Scientist: An exposed strand edge needs backbone hydrogen bonds, while the helical surface beside it mixes greasy and charged side chains. How can one minibinder satisfy both? The target is a polyhydroxyalkanoic acid system protein from Gemmatimonadota.

Its sequence is: MLIQEVVTDLEPREVVRRAKEFFTTNLSNQAAFVEEEGEGHVKFEIEAGEVLIGTSVRDGRTVVRASTSRLHGELSRFMMTIAPAAEEVRQSLPGPGTSGAG

The 67-residue starting binder is: QSEIIRRFREEGEKAKSFREALRIFDKFWELFKREREEEGSEEEEEEFFRVPNRIMSRYVNFRITFV

This is the structural model for those sequences.
Amino acid sequence: MLIQEVVTDLEPREVVRRAKEFFTTNLSNQAAFVEEEGEGHVKFEIEAGEVLIGTSVRDGRTVVRASTSRLHGELSRFMMTIAPAAEEVRQSLPGPGTSGAG
Amino acid sequence: QSEIIRRFREEGEKAKSFREALRIFDKFWELFKREREEEGSEEEEEEFFRVPNRIMSRYVNFRITFV
Repeated sequence: MLIQEVVTDLEPREVVRRAKEFFTTNLSNQAAFVEEEGEGHVKFEIEAGEVLIGTSVRDGRTVVRASTSRLHGELSRFMMTIAPAAEEVRQSLPGPGTSGAG
Repeated sequence: QSEIIRRFREEGEKAKSFREALRIFDKFWELFKREREEEGSEEEEEEFFRVPNRIMSRYVNFRITFV
């Protein structure tokens, strides 16, 4: 089973809002319906499977973990849309506050 | 069989931006889905998704774990 993961600065509810937009509008070739949702999770039902997206908060950042039975590449595409741009992070080795802190 | 994955890795290594890497990913995912419909396996699917772990980490904080 594949678990896809990102650490993002988006709040859990914004992650859910973007997931709903992505899977119900940008995948028009595949009917996806919200089966269950909350402030930091959402489950989509698709013709022969599901997409599960969950969040947790750690150290002020949102850890998004997601899986699917059929839309692995599409889920990766969504996850990459919410992933922080490495260019901003790579301008300082670690966190944006004090680069020397590592 | 693994020709799609090998080509994906080669083209992905040549990507010069995140947007280009994404387009390459989308291209090869569609090709892979088509081949998998006939003789796909979970082992080949895991091999396919190792490529994004390698190539995309240069651009975004994203990873795939195999369980």

Colleague: In the model, the binder pairs its terminal strand with the target's first strand and lays its second and third helices against the helical surface. Every structure here is computed, and every effect on binding is a judgment of the predicted interface, not a measurement. Each round starts from the best design so far, the reference.

Scientist: What does isoleucine 64 to methionine do, in the binder's strand?

Colleague: It gives a poorer predicted binder. Ile64 rests against target Leu2, and with methionine the binder has no reliable placement. A branched side chain may suit this strand better than a flexible one.

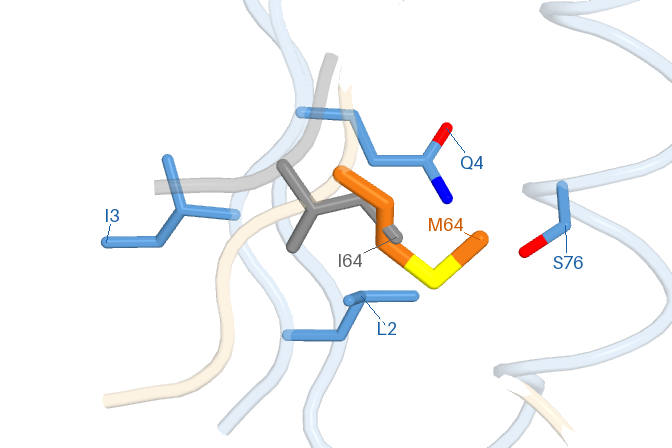
Isoleucine 64 to methionine, with the old side chain gray, the new one orange, and target Leu2, Ile3, Gln4 and Ser76 blue. These views use one predicted model apiece and draw its polar contacts as dashes; the text counts only contacts that most of the models share.

Scientist: And asparagine 61 to tyrosine, in the loop before that strand?

Colleague: Predicted binding is about the same, so asparagine stays. The residue leaves target Pro84 for Glu5, Val6 and Val7, making a backbone hydrogen bond with Val7. Losses elsewhere, including binder Arg63's salt bridge to target Glu5, may offset that gain.

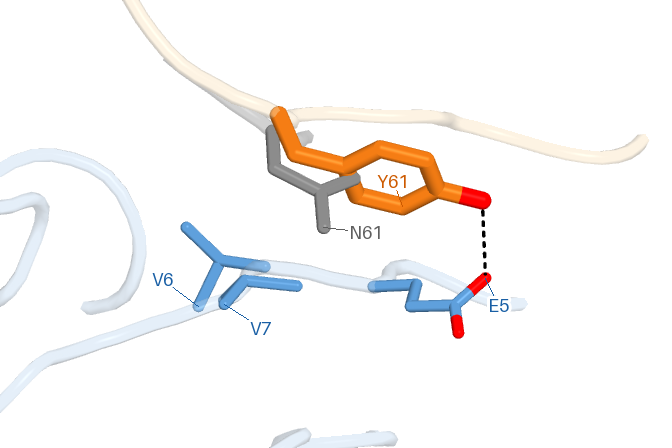
Asparagine 61 to tyrosine near target Glu5, Val6 and Val7, with the old binder overlaid on the new pose.

Scientist: What about tryptophan 29 to threonine in the second helix, with threonine 65 to isoleucine in the strand?

Colleague: Together they make a poorer predicted binder, with uncertain docking. In the reference, Trp29 covers target His72, Gly73 and Glu74 and hydrogen-bonds to Glu74, while Thr65 pairs with target Ile3 through the backbone. Neither swap can be blamed alone.

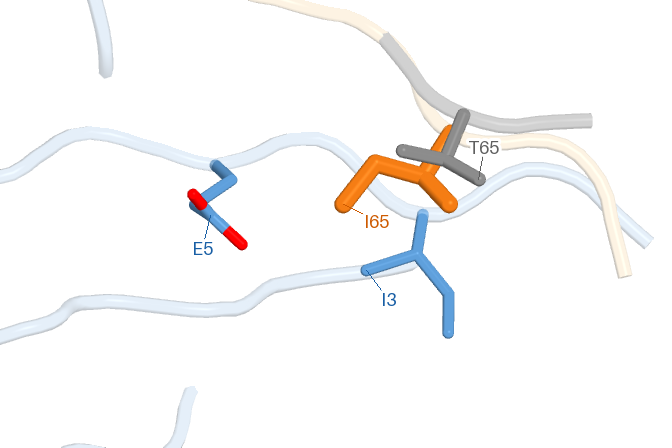
Threonine 65 to isoleucine beside target Ile3 and Glu5.

Scientist: How does lysine 33 to glutamate fare, in the second helix?

Colleague: That variant is a poorer predicted binder. Lys33 forms a salt bridge with target Glu74, and glutamate leaves the pose unresolved. Putting one negative charge near another is the likely problem.

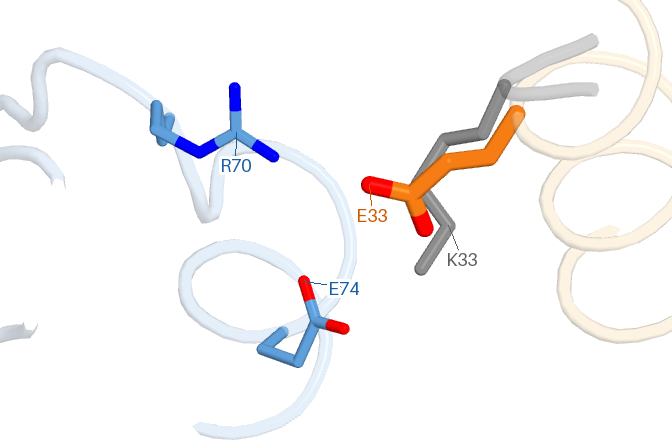
Lysine 33 to glutamate with target Arg70 and Glu74.

Scientist: Suppose we combine lysine 33 to tyrosine with isoleucine 64 to asparagine?

Colleague: We get a poorer predicted binder with no dependable pose. The pair removes both the charge facing target Glu74 and the hydrocarbon against target Leu2, so either loss could matter.

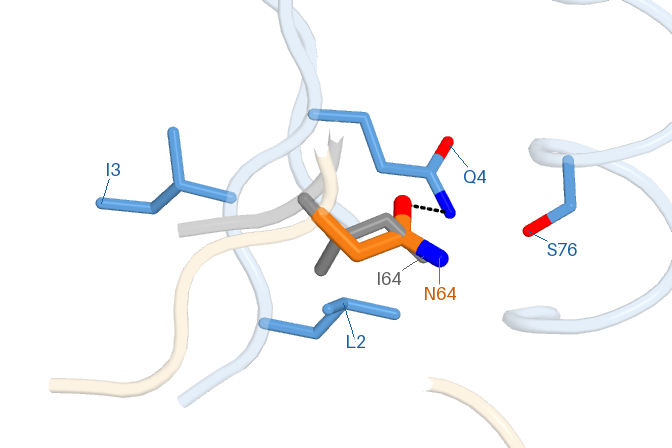
Isoleucine 64 to asparagine among target Leu2, Ile3, Gln4 and Ser76.

Scientist: In the third helix, what comes of phenylalanine 49 to threonine?

Colleague: A far poorer predicted binder. The ring spans target Leu2, His72 and Gly73, linking the strand and helix sides of the site. Threonine is probably too short for that, and the model cannot settle on a complex.

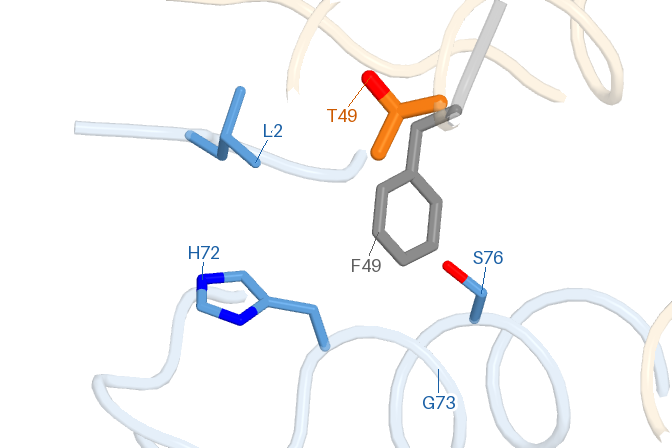
Phenylalanine 49 to threonine with target Leu2, His72, Gly73 and Ser76.

Scientist: And glycine 40 to proline, in the loop between those helices?

Colleague: It is neither a better nor a poorer predicted binder, and glycine stays. Neither residue keeps contact with the target, which may explain the tolerance. Binder Phe62 picks up target Gln4 without evident benefit.

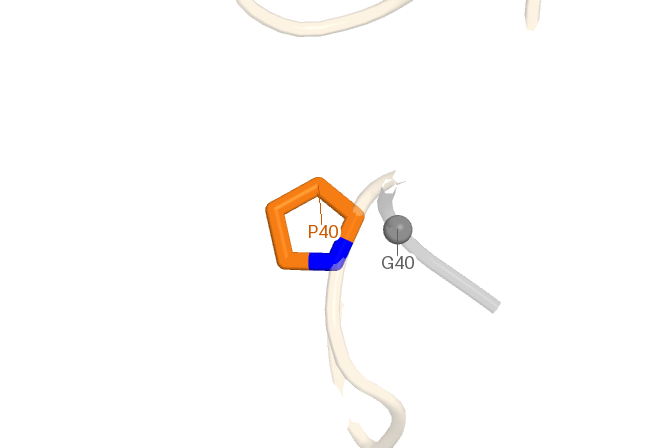
Glycine 40 to proline, with no target residue near enough to draw.

Scientist: Back in the second helix, what about phenylalanine 25 to serine?

Colleague: This makes a far poorer predicted binder. Phe25 lies over target Gly73 and Ser76, small residues that let a ring approach the helix closely. Serine presumably leaves that patch uncovered, though its pose is too uncertain to tell.

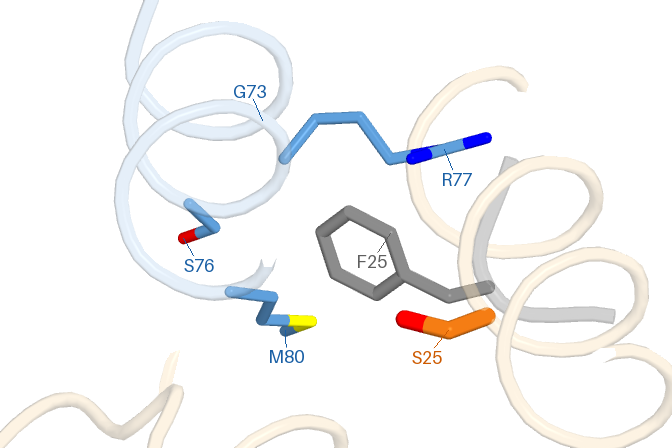
Phenylalanine 25 to serine, overlaid on the earlier pose, with target Gly73, Ser76, Arg77 and Met80.

Scientist: What does tryptophan 29 to serine do by itself?

Colleague: It yields a poorer predicted binder that cannot be placed with confidence. Serine can form hydrogen bonds, but probably lacks the reach to replace tryptophan across target His72, Gly73 and Glu74.

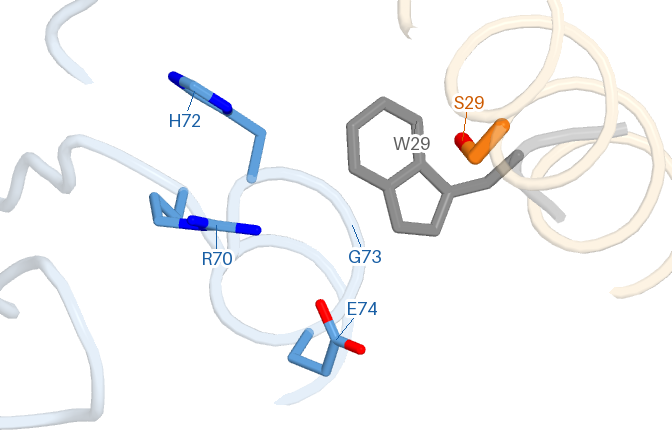
Tryptophan 29 to serine near target Arg70, His72, Gly73 and Glu74.

Scientist: And tryptophan 29 to alanine?

Colleague: Also a poorer predicted binder, again without a clear pose. Alanine favors helices, so the trouble seems to be lost coverage around target Gly73 more than a weakened binder helix.

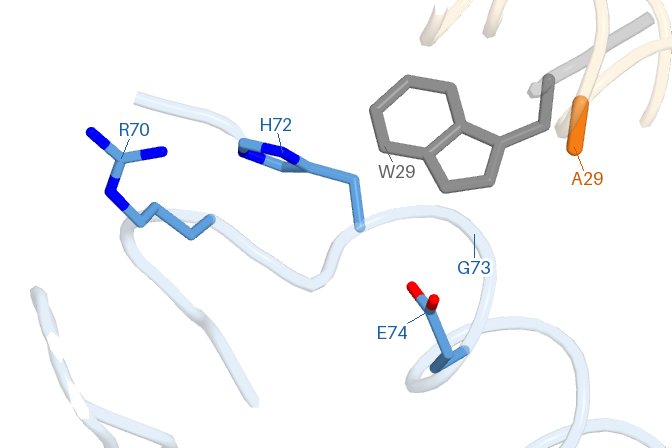
Tryptophan 29 to alanine near target Arg70, His72, Gly73 and Glu74.

Scientist: How about asparagine 61 to glutamate, in the loop before the strand?

Colleague: That is a better predicted binder, and it becomes the reference. Glu61 trades contact with target Pro84 for packing and a backbone hydrogen bond with Val7, plus a salt bridge to the target's own Arg61. Binder Phe18 gains target Ala85 and Ala86, although binder Trp29 and Tyr59 lose hydrogen bonds. Tyrosine at 61 also reaches Val7, so the advantage plausibly lies in adding the charge pair while keeping the binder's Arg63 salt bridge.

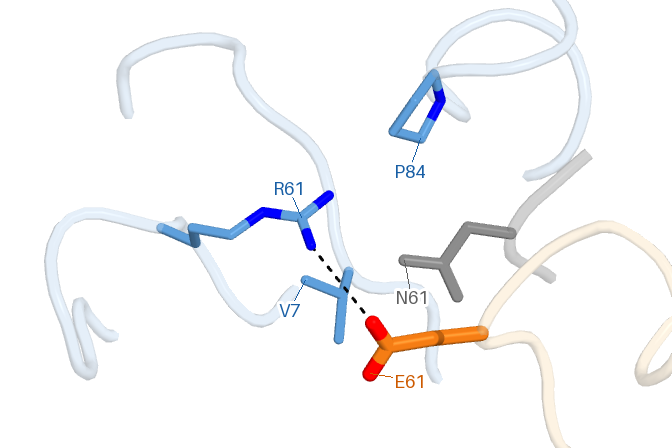
Asparagine 61 to glutamate with target Val7, Arg61 and Pro84.

Scientist: With Glu61 in place, what does phenylalanine 66 to methionine do in the strand?

Colleague: The result is a poorer predicted binder. Both side chains touch target Leu2, so the contacts do not explain the difference.

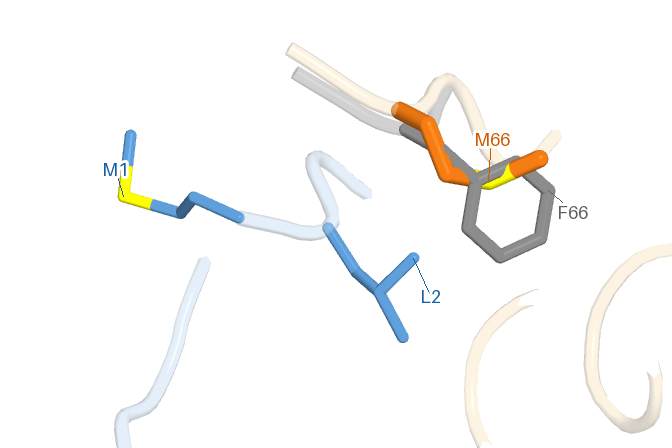
Phenylalanine 66 to methionine beside target Met1 and Leu2.

Scientist: What about tryptophan 29 to arginine?

Colleague: Arginine makes a poorer predicted binder. It still meets target Gly73, but loses the packing against Glu74 and brings its positive charge near target Arg77. Binder Phe25 also loses target Gly73 and Arg77. Taken together, the swaps at 29 suggest a preference for a broad, uncharged ring.

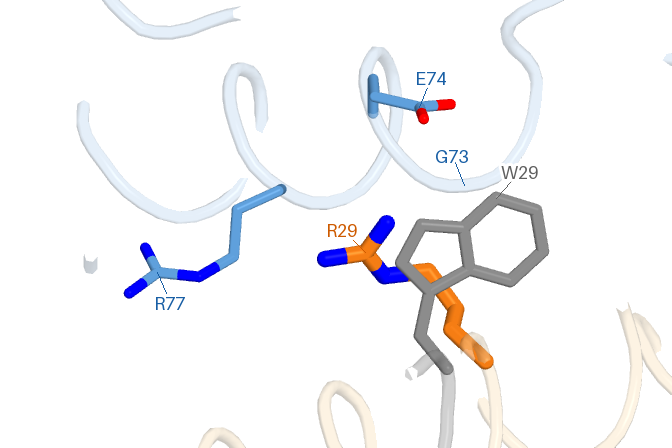
Tryptophan 29 to arginine with target Gly73, Glu74 and Arg77.

Scientist: And phenylalanine 18 to isoleucine, early in the second helix?

Colleague: It is a poorer predicted binder. Phe18 nestles against target Met80, Ala85, Ala86 and Val89, whereas isoleucine only grazes Ala85 and Val89. Being hydrophobic is apparently not enough without the ring's reach.

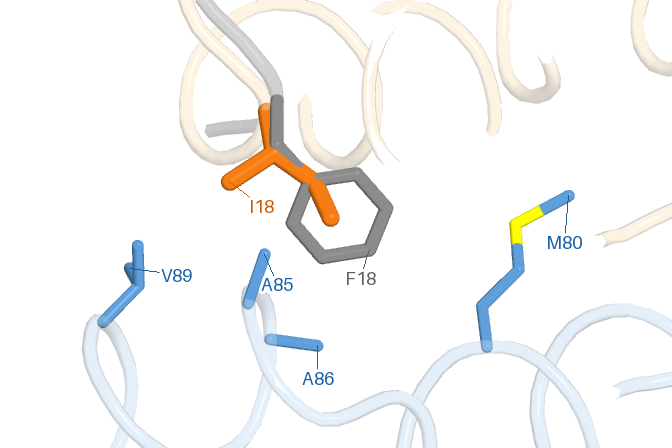
Phenylalanine 18 to isoleucine among target Met80, Ala85, Ala86 and Val89.

Scientist: Where the binder's strand begins, how does phenylalanine 62 to valine turn out?

Colleague: That round gives a poorer predicted binder. Phe62 sits against target Val6, Met79 and Met80, which valine merely brushes. New backbone hydrogen bonds form to target Pro84 and Ala86, but binder Phe18 and Phe25 lose some packing. The smaller residue likely underfills the space between the target's strand and helix.

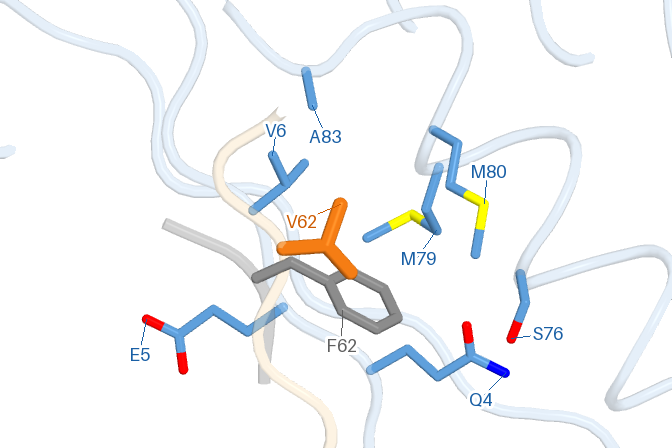
Phenylalanine 62 to valine, with target residues including Val6, Met79 and Met80.

Scientist: What happens with isoleucine 64 to glutamine?

Colleague: The design becomes a far poorer predicted binder. Glutamine keeps the contacts with target Leu2 and Gln4 and even hydrogen-bonds to Gln4. However, binder Lys33 loses its salt bridge to target Glu74, binder Phe49 loses target Leu2, and binder Phe62 loses target Met79. As the methionine swap also suggests, isoleucine's compact, branched shape may support the surrounding interface.

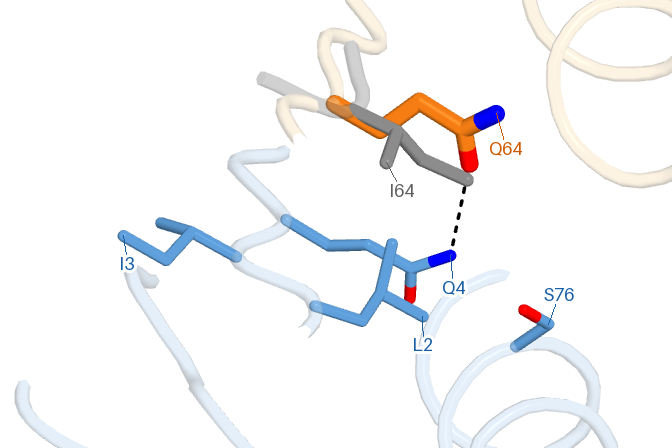
Isoleucine 64 to glutamine among target Leu2, Ile3, Gln4 and Ser76.

Scientist: And phenylalanine 25 to tyrosine, in the second helix?

Colleague: This one is a better predicted binder and takes over as the reference. The ring stays against target Arg77 and Met80, and the residue now hydrogen-bonds to the backbone of target Gly73. Given the serine result, a hydroxyl seems useful here when a ring holds it in position.

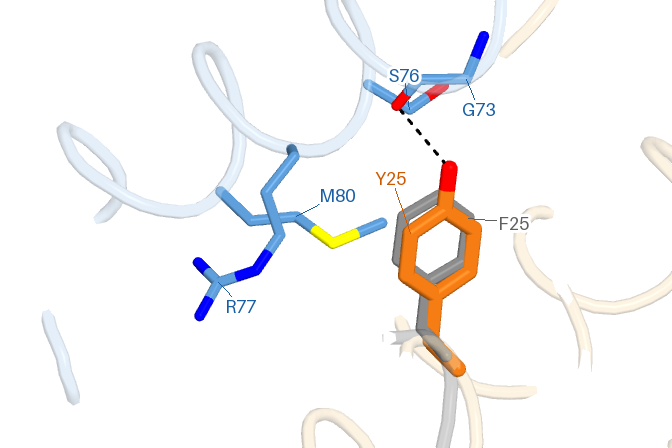
Phenylalanine 25 to tyrosine with target Gly73, Ser76, Arg77 and Met80.

Scientist: What about leucine 22 to valine in the second helix, with tyrosine 59 to phenylalanine in the third?

Colleague: The pair gives a better predicted binder, and both swaps are kept. Val22 touches target Arg77 and Met80 as leucine does, and neither residue at 59 has a lasting target contact in this round. Binder Phe18 gains target Ala83 and binder Tyr25 gains target Ser76, while binder Phe62 loses target Met80. Subtle repacking may be responsible, but neither swap can take the credit alone.

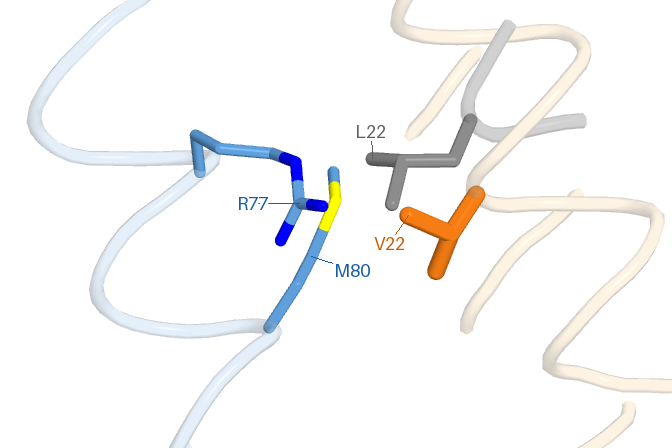
Leucine 22 to valine beside target Arg77 and Met80.

Scientist: Which design comes out best overall?

Colleague: The one carrying Val22, Tyr25, Phe59 and Glu61. It is a far better predicted binder than the start, with a confidently modelled interface.

Its sequence is: QSEIIRRFREEGEKAKSFREAVRIYDKFWELFKREREEEGSEEEEEEFFRVPNRIMSRFVEFRITFV

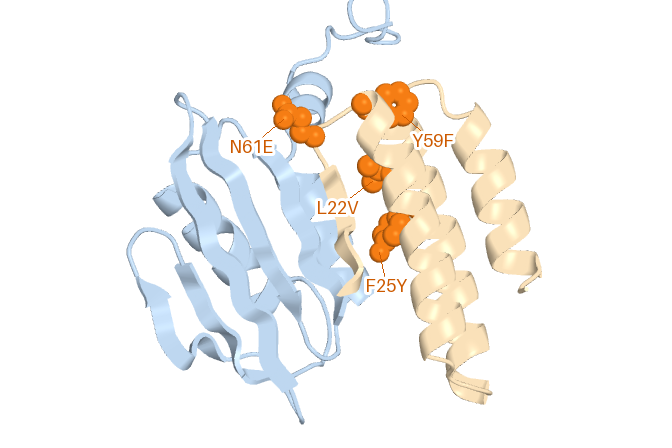
The whole final complex, with the target pale blue, the binder pale orange and the changed side chains as orange spheres.

Scientist: So what does this target want from a binder?

Colleague: The predictions favor backbone pairing from binder residues 61, 63, 65 and 67 to target Val7, Glu5, Ile3 and Met1, backed by branched Ile64 and aromatic Phe66 against target Leu2. They favor large rings across the rest of the site: Phe49 and Phe62 between the target's strand and helix, Phe18 by target Met80 and Ala85, and Trp29 and Tyr25 over target Gly73, with the tyrosine bonding to its backbone. Smaller, hydrophobic Val22 is accommodated, at least alongside Phe59.

They also favor complementary charges, with binder Glu61 facing target Arg61. Binder Asp26 pairs with target Arg77, though no swap tests it, and lysine is preferred to glutamate at 33, though its salt bridge is absent from the final model. They argue against shrinking the interface rings, putting flexible or polar residues at 64, and placing like charges near target Glu74 or Arg77.